The target was the glutaredoxin-like protein NrdH from Bacilli.

Target sequence: MEVIVYSKSGCPECVFTKKFLEEENILYKEKRVDQNKAYLDEVIELGFSSLPVVKIGDQIFSGYQPDKLQTLV

Starting nanobody, numbered sequentially along its chain: QVQLQESGGGLVQAGGSLRLSCTTSGFTSDSYFLSWFRQAPGEEREFVGRINYRGTVIRYADSVKGRFTISRDNAKNTFYLQMNSLKTEDTAVYYCAATDILTDEEYWGQGTQVTVSS

Predicted starting complex, target first:
């Protein structure tokens, strides 16, 4: 199951999200929207106005949401 | 510097319509969402709806869905809130706002009063 984290620098919830995944040994791909405009455009067109945005298969949400991340454990 | 100014508020009877305008300036990128919020006295500011900079994604609060419409006119640097079927509970100060996804910066207008009488 593919896990994608859209993130940027200076984003505490992005750090918390990545830390949760790493501590649980969950592989994920990071898409830095501040380093690649195509990733920024993806987030905007998905309709999210804040980071992180986390995609787990077909499920997508924003913010640090440990309850939703726990479903991967 | 990003600046936002609301206009078009006023007194309207329940069931009526009103269109608010937000004139914008100072945007340097397309990483902003443009939003309407409202705040009644003694209450927290409530999300009404938002539109991305390109106008391709629009979202509304459930309480206004079907009655309010957000649009924008890029040539005039203006976005709008068309309010139909107004109810007394829509009475509030309405704010336009911009939020930059990359910097988390928020910019707010001064607000415009909407009063819906029965």
């Amino acid at each position: 199951m593919e896990v994608i984290v859209y993130s940027k620098s200076g984003c505490p919830e992005c750090v918390f999200t990545k830390k949760f995944l790493e501590e649980e040994n969950i592989l994920y791909k990071e898409k830095r929207v501040d380093q690649n405009k195509a990733y920024l455009d993806e987030v905007i067109e998905l309709g999210f106005s804040s980071l992180p945005v986390v995609k787990i298969g077909d499920q997508i949400f924003s913010g640090y949401q440990p309850d939703k991340l726990q479903t991967l454990v | 510097q990003v600046q936002l100014q609301e206009s078009g508020g006023g007194l309207v009877q329940a069931g009526g319509s009103l269109r608010l305008s937000c004139t914008t300036s100072g945007f340097t990128s397309d990483s902003y969402f443009l939003s309407w919020f409202r705040q009644a006295p003694g209450e927290e500011r409530e999300f009404v709806g938002r539109i991305n900079y390109r106008g391709t994604v629009i979202r509304y609060a459930d309480s206004v869905k079907g009655r309010f419409t957000i649009s924008r006119d890029n040539a005039k640097n203006t976005f709008y809130l068309q309010m139909n079927s107004l109810k007394t509970e829509d009475t509030a100060v309405y704010y336009c706002a911009a939020t930059d996804i990359l910097t988390d910066e928020e910019y707010w207008g001064q607000g415009t009063q909407v009063t819906v009488s029965s």

All structures and binding effects described here were computed, not measured.

## Candidate 1: S31D + V57L

The binder's S31, in CDR1, only grazed target L40 and I44, while its V57, in CDR2, rested against target E45. The S31D + V57L mutations were predicted to compromise affinity severely, and the starting nanobody remained the working design.

No reliable bound structure emerged. An aspartate may have been unwelcome beside the target's hydrophobic L40 and I44, but either swap could have been responsible.

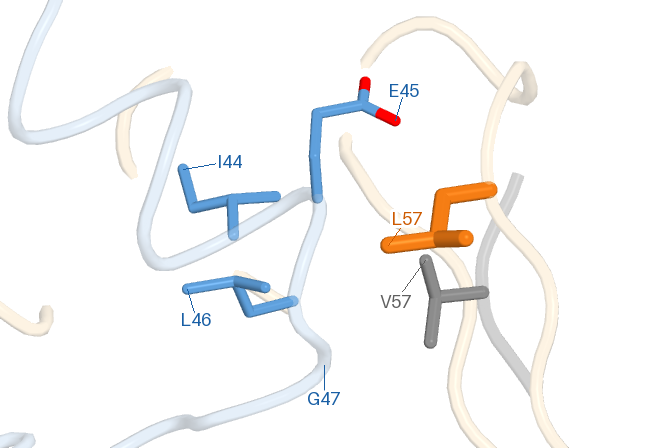
The V57L swap is shown with the old side chain in gray, the new one in orange, and target I44, E45, L46 and G47 in blue. In every panel, a dashed line is a polar contact in that particular model; only those that persist from model to model count as bonds in the text.

## Candidate 2: L102I

In CDR3, binder L102 lay against target V33, D34 and L40, and its backbone hydrogen-bonded to target K8. The L102I change seemed to do essentially nothing to predicted binding and was not kept.

Isoleucine made the same contacts. A backbone bond needs no particular side chain, and this patch apparently accepted either shape of branched hydrocarbon.

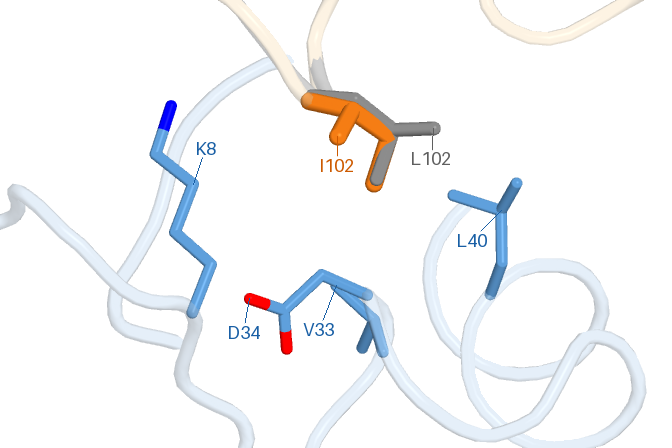
The L102I swap is shown with target K8, V33, D34 and L40.

## Candidate 3: S31F + R50H

Binder S31 was in faint contact with target L40 and I44, and binder R50, in CDR2, hydrogen-bonded to the backbone of target G47. In the presence of S31F + R50H, modelled binding appeared diminished, so the pair was dropped.

H50 kept the bond, F31 settled against target K37, L40 and I44, and binder I101 reached L40 too. However, binder D30 lost its salt bridge to target K37, while also escaping the like charge of target D41, and binder L102 left target V33. The phenyl ring may have displaced its neighbors, though neither swap was tested alone.

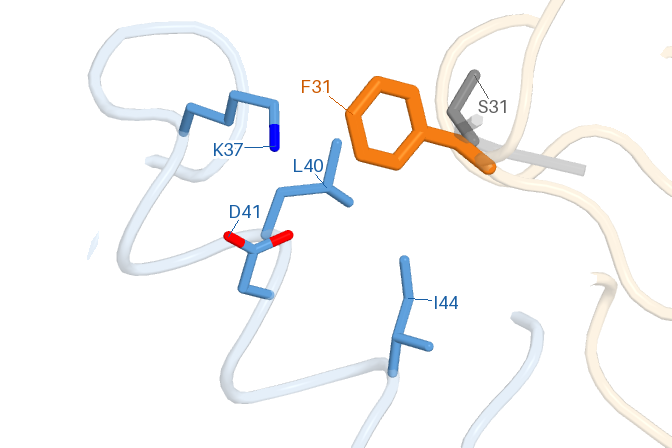
The S31F swap is shown with target K37, L40, D41 and I44.

## Candidate 4: F33W + N52S

Binder F33, in CDR1, covered target I44, F48 and S49, and binder N52, in CDR2, also leaned on I44. The F33W + N52S mutations boosted predicted affinity, and both entered the working design.

W33 kept the old ring's contacts, extended to target G47 and hydrogen-bonded to the backbone of target F48. S52 hardly reached I44. Elsewhere, binder V57 gained contact with target I44 and binder I101 with target L40, while binder D30 no longer sat near target D41. Tryptophan offers a broader ring and an NH donor that phenylalanine lacks, and serine may have made room for it, but the gain belonged to the pair.

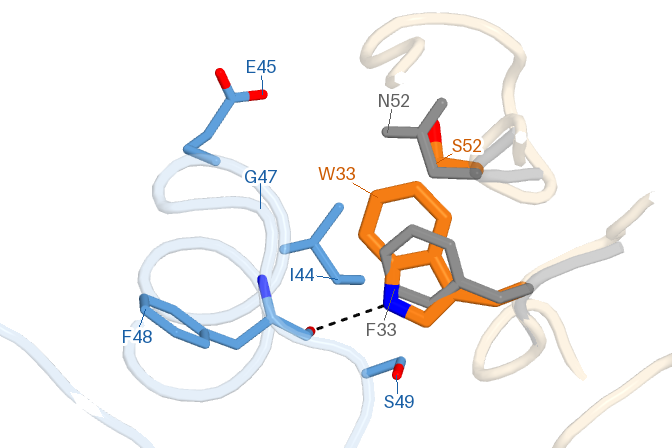
The F33W + N52S swaps are shown with target I44, E45, G47, F48 and S49.

## Candidate 5: W33E

The binder's new W33 spanned target I44, G47, F48 and S49 and bonded to the F48 backbone. The W33E change seemed to hurt predicted binding badly, and tryptophan stayed.

The nanobody could not be placed on the target with confidence. Glutamate has neither the flat surface nor the donor of an indole, and burying its charge against I44 and backbone carbonyls would probably be costly.

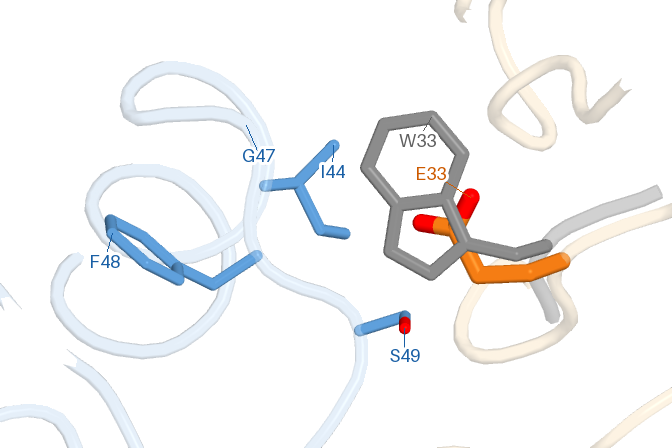
The W33E swap is shown with target I44, G47, F48 and S49.

## Candidate 6: R50L

Binder R50 hydrogen-bonded to the backbone of target G47 and lay against target S49. In the presence of R50L, computed binding appeared greatly diminished, and the swap was discarded.

There was no dependable complex to inspect. Arginine can donate hydrogen bonds to an exposed backbone carbonyl, whereas leucine's side chain cannot, so a polar anchor was probably lost.

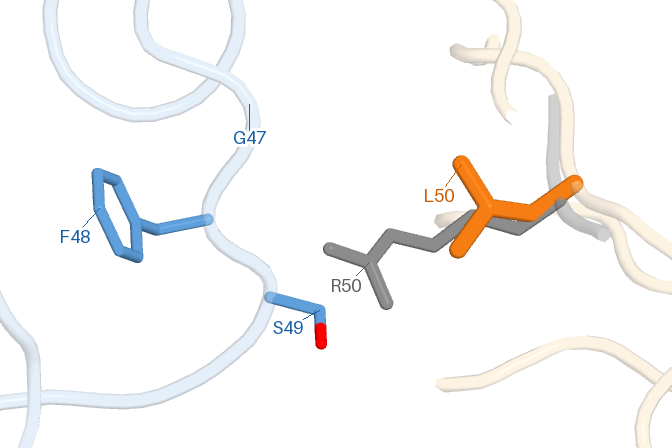
The R50L swap is shown with target G47, F48 and S49.

## Candidate 7: R59Q

Binder R59, in CDR2, only brushed target E45, L46 and G47. The R59Q mutation was predicted to boost affinity and joined the working design.

Glutamine fitted against target G47 and hydrogen-bonded to its backbone. Glycine leaves the main chain accessible, and the shorter, neutral amide probably met it at a better distance than arginine could from this position.

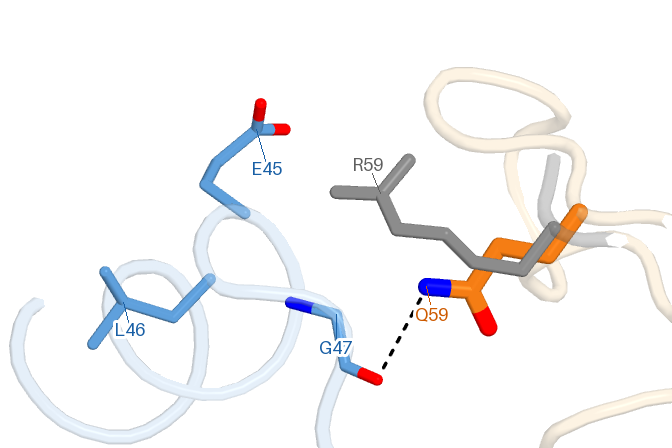
The R59Q swap is shown with target E45, L46 and G47.

## Candidate 8: V57K

By now binder V57 sat against both I44 and E45 of the target. The V57K change seemed to help predicted binding and was carried forward.

Lysine gave up I44 but stayed against E45 and hydrogen-bonded to its backbone. Its long chain apparently supplied packing and a donor together. Positive charge may also have suited this acidic part of the target helix, although no salt bridge was modelled for K57.

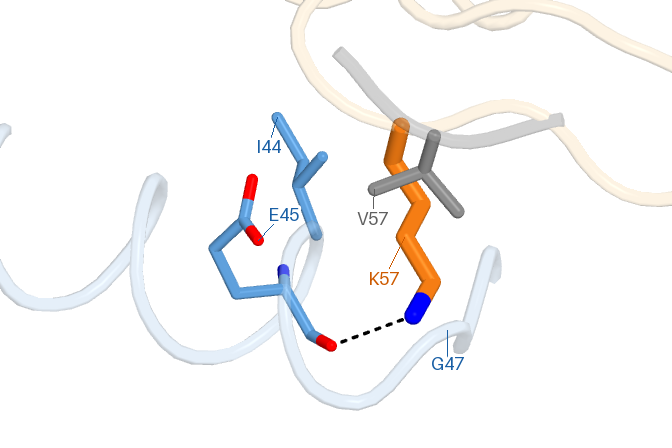
The V57K swap is shown with target I44, E45 and G47.

## Candidate 9: T103A

Binder T103, in CDR3, made only glancing contact with target K8. In the presence of T103A, predicted binding appeared diminished, so threonine was retained.

Alanine had no lasting contact with the target, and the backbone of binder I101 lost its hydrogen bond to K8. The branched threonine probably helped shape the loop, which would explain how a residue with so little contact could matter.

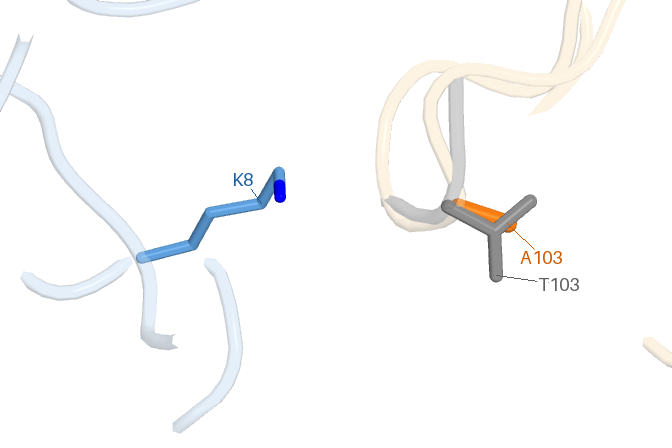
The T103A swap is shown with target K8.

## Candidate 10: D104W

Binder D104, in CDR3, formed a salt bridge with target K8. The D104W mutation sharply compromised computed affinity and was left behind.

Tryptophan lay against target K8 and C11, but the salt bridge was gone, as was the backbone bond from binder I101 to K8. Added surface apparently could not replace the polar network around that lysine.

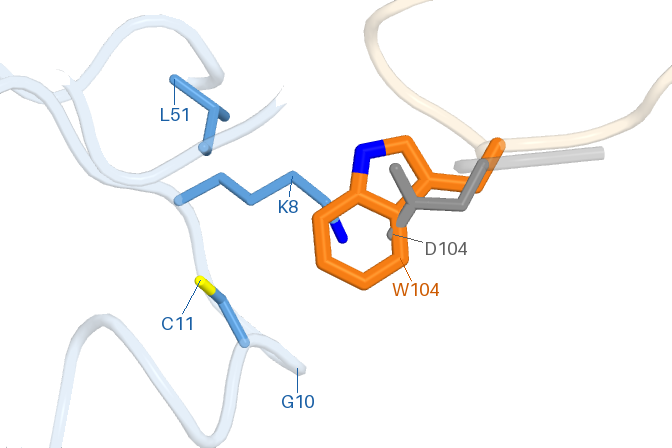
The D104W swap is shown with target K8, G10, C11 and L51.

## Candidate 11: R54Y + Q59S

In CDR2, binder R54 formed a salt bridge with target D41, and binder Q59 touched target G47 and bonded to its backbone. The R54Y + Q59S changes seemed to hurt modelled binding, and neither was kept.

Neither new residue engaged the target consistently, and binder K57 shifted its packing from target E45 to G47. Tyrosine lacks the charge to pair with D41, and serine was probably too short to reach G47. How the cost divided between them was unresolved.

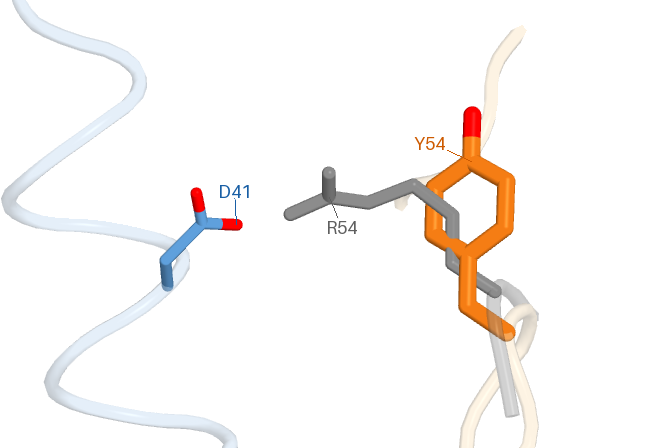
The R54Y swap is shown with target D41.

## Candidate 12: R50Y

In the working design, binder R50 now hydrogen-bonded to target S49 as well as to the G47 backbone. In the presence of R50Y, predicted binding appeared much diminished, and arginine stayed.

No trustworthy binding geometry was found. Tyrosine can donate a hydrogen bond, so having a donor was evidently not enough. Its rigid ring may have held the hydroxyl out of position, whereas flexible arginine and the smaller histidine of candidate 3 both reached G47.

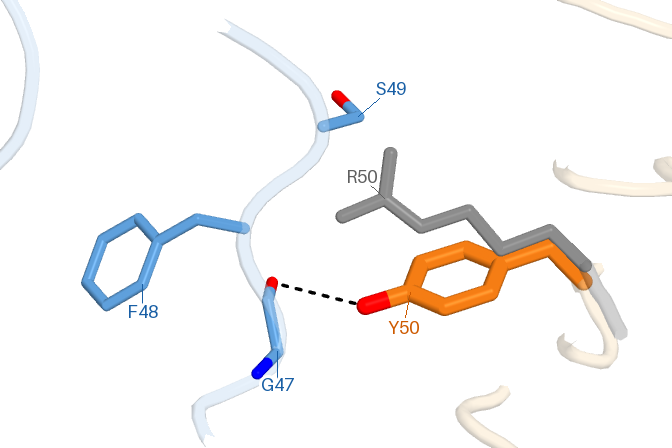
The R50Y swap is shown with target G47, F48 and S49.

## Candidate 13: L102R

Binder L102 nestled against target V33 and D34, with its backbone bonded to target K8. The L102R mutation was expected to compromise affinity heavily and was not adopted.

The backbone bond survived, but the side-chain contacts vanished, and arginine formed no salt bridge with D34. Taken with the tolerated isoleucine, this suggested a site for a compact hydrophobic group, despite the nearby acid.

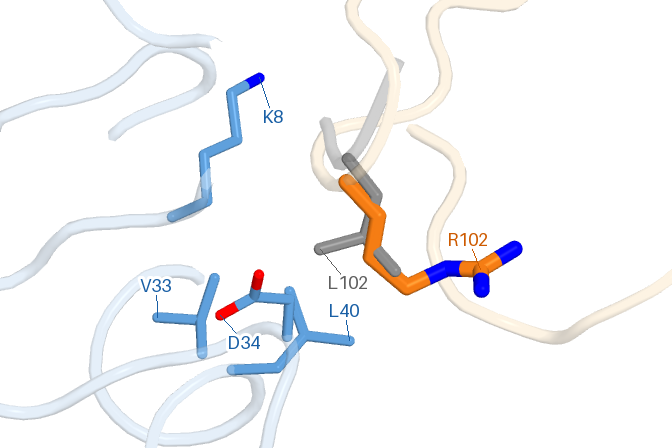
The L102R swap is shown with target K8, V33, D34 and L40.

## Candidate 14: I101Y

Binder I101, in CDR3, was tucked against target L40, I44 and S49, and its backbone bonded to target K8. The I101Y change seemed to hurt computed binding greatly, leaving the working design as it was.

The resulting complex was too uncertain for its contacts to be read. A long aromatic side chain with a polar tip was probably too much for the space isoleucine filled.

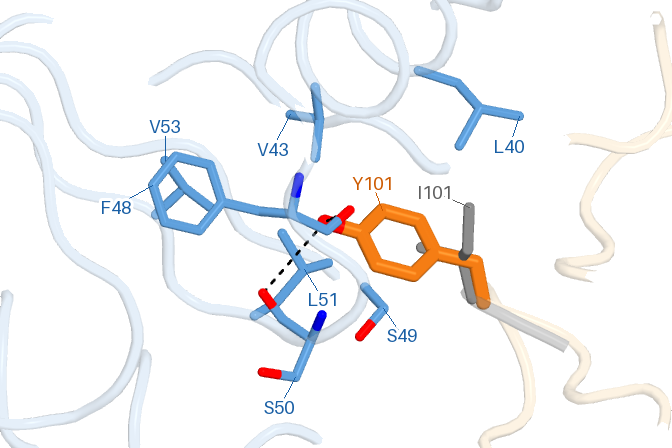
The I101Y swap is shown with target L40, V43, F48, S49, S50, L51 and V53.

## Candidate 15: I101N

This swap replaced the same isoleucine, beside target L40, I44 and S49, with a polar residue of similar size. In the presence of I101N, modelled binding appeared strongly diminished, and isoleucine was retained.

Again no convincing placement emerged. Bulk could hardly explain this result, but an amide would give up water for largely nonpolar surroundings. Together, the swaps at this position suggested that both fit and hydrophobicity mattered.

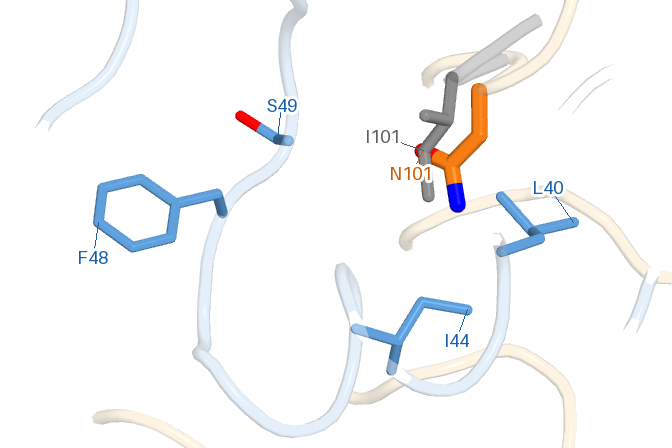
The I101N variant is laid onto the working design's pose, with target L40, I44, F48 and S49.

## Candidate 16: S52N + Q59R

These swaps restored starting residues in CDR2, where binder S52 skimmed target I44 and binder Q59 bonded to the backbone of target G47. The S52N + Q59R mutations severely compromised predicted affinity and were set aside.

N52 pressed against I44 again, R59 scarcely met G47, and binder R54 lost its salt bridge to target D41. Candidate 7 had already favored glutamine at 59, so losing its bond likely contributed. Asparagine may also have crowded the loop beside binder W33, but position 52 was never changed alone.

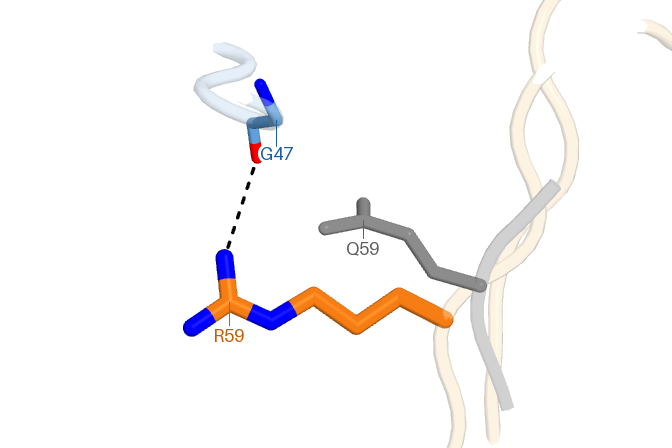
The Q59R swap is shown with target G47.

## Candidate 17: R50L + I101Y

Binder R50 bonded to target G47 and S49, while binder I101 contacted target K8, L40, I44 and S49. The R50L + I101Y changes seemed to hurt predicted binding badly and were not carried forward.

The bound arrangement could not be established. Each swap had been very damaging alone, and nothing suggested that shrinking one side chain compensated for enlarging the other.

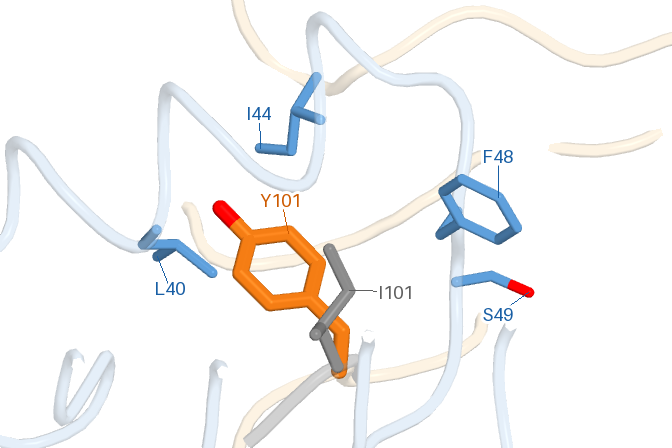
The I101Y swap is shown with this variant laid onto the working design's pose, beside target L40, I44, F48 and S49.

## Candidate 18: K57G

Binder K57 ran alongside target E45 and hydrogen-bonded to its backbone. In the presence of K57G, computed binding appeared greatly diminished, so lysine stayed.

Glycine only grazed target I44. Binder S52 gained contact with I44, but binder W33 lost its packing against target G47 and F48, and binder T56 lost its hydrogen bond to E45. Removing the side chain probably loosened CDR2 and unsettled its neighbors.

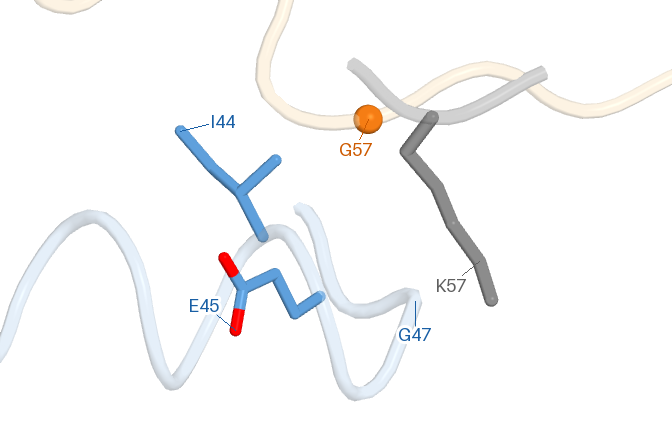
The K57G swap is shown with target I44, E45 and G47.

## The final design

The best design was candidate 8, carrying F33W + N52S + V57K + R59Q. It was predicted to bind far better than the starting nanobody, with moderate confidence in its modelled interface.

Final sequence: QVQLQESGGGLVQAGGSLRLSCTTSGFTSDSYWLSWFRQAPGEEREFVGRISYRGTKIQYADSVKGRFTISRDNAKNTFYLQMNSLKTEDTAVYYCAATDILTDEEYWGQGTQVTVSS

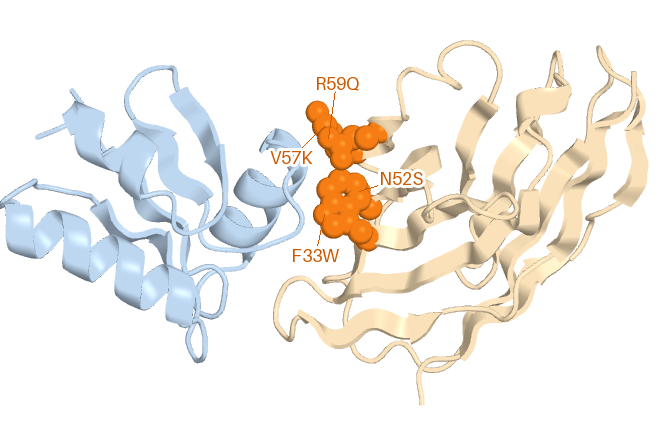
The whole final complex is shown with the target in pale blue, the binder in pale orange and the side chains that differ from the start as orange spheres.

## What NrdH wanted from a binder

The predictions favored well-placed hydrogen-bond donors facing the target's backbone from E45 to F48. On the binder, these were arginine at 50, lysine at 57, glutamine at 59 and tryptophan at 33, whose ring also covered target I44 and which arrived together with serine at 52.

They also favored branched hydrophobic residues in CDR3: isoleucine at 101 against target L40 and I44, and leucine or isoleucine at 102 against target V33. Target K8 was held by the backbone of those binder residues and by D104, with T103 probably supporting the loop. Along the target helix, binder D30, R54 and T56 paired with K37, D41 and E45 respectively, though none was tested alone.

The predictions disfavored an acid at binder position 33, leucine or tyrosine at 50, glycine at 57, a bulky or polar residue at 101, arginine at 102 and alanine at 103. They also went against candidates that gained aromatic contact while giving up an existing salt bridge.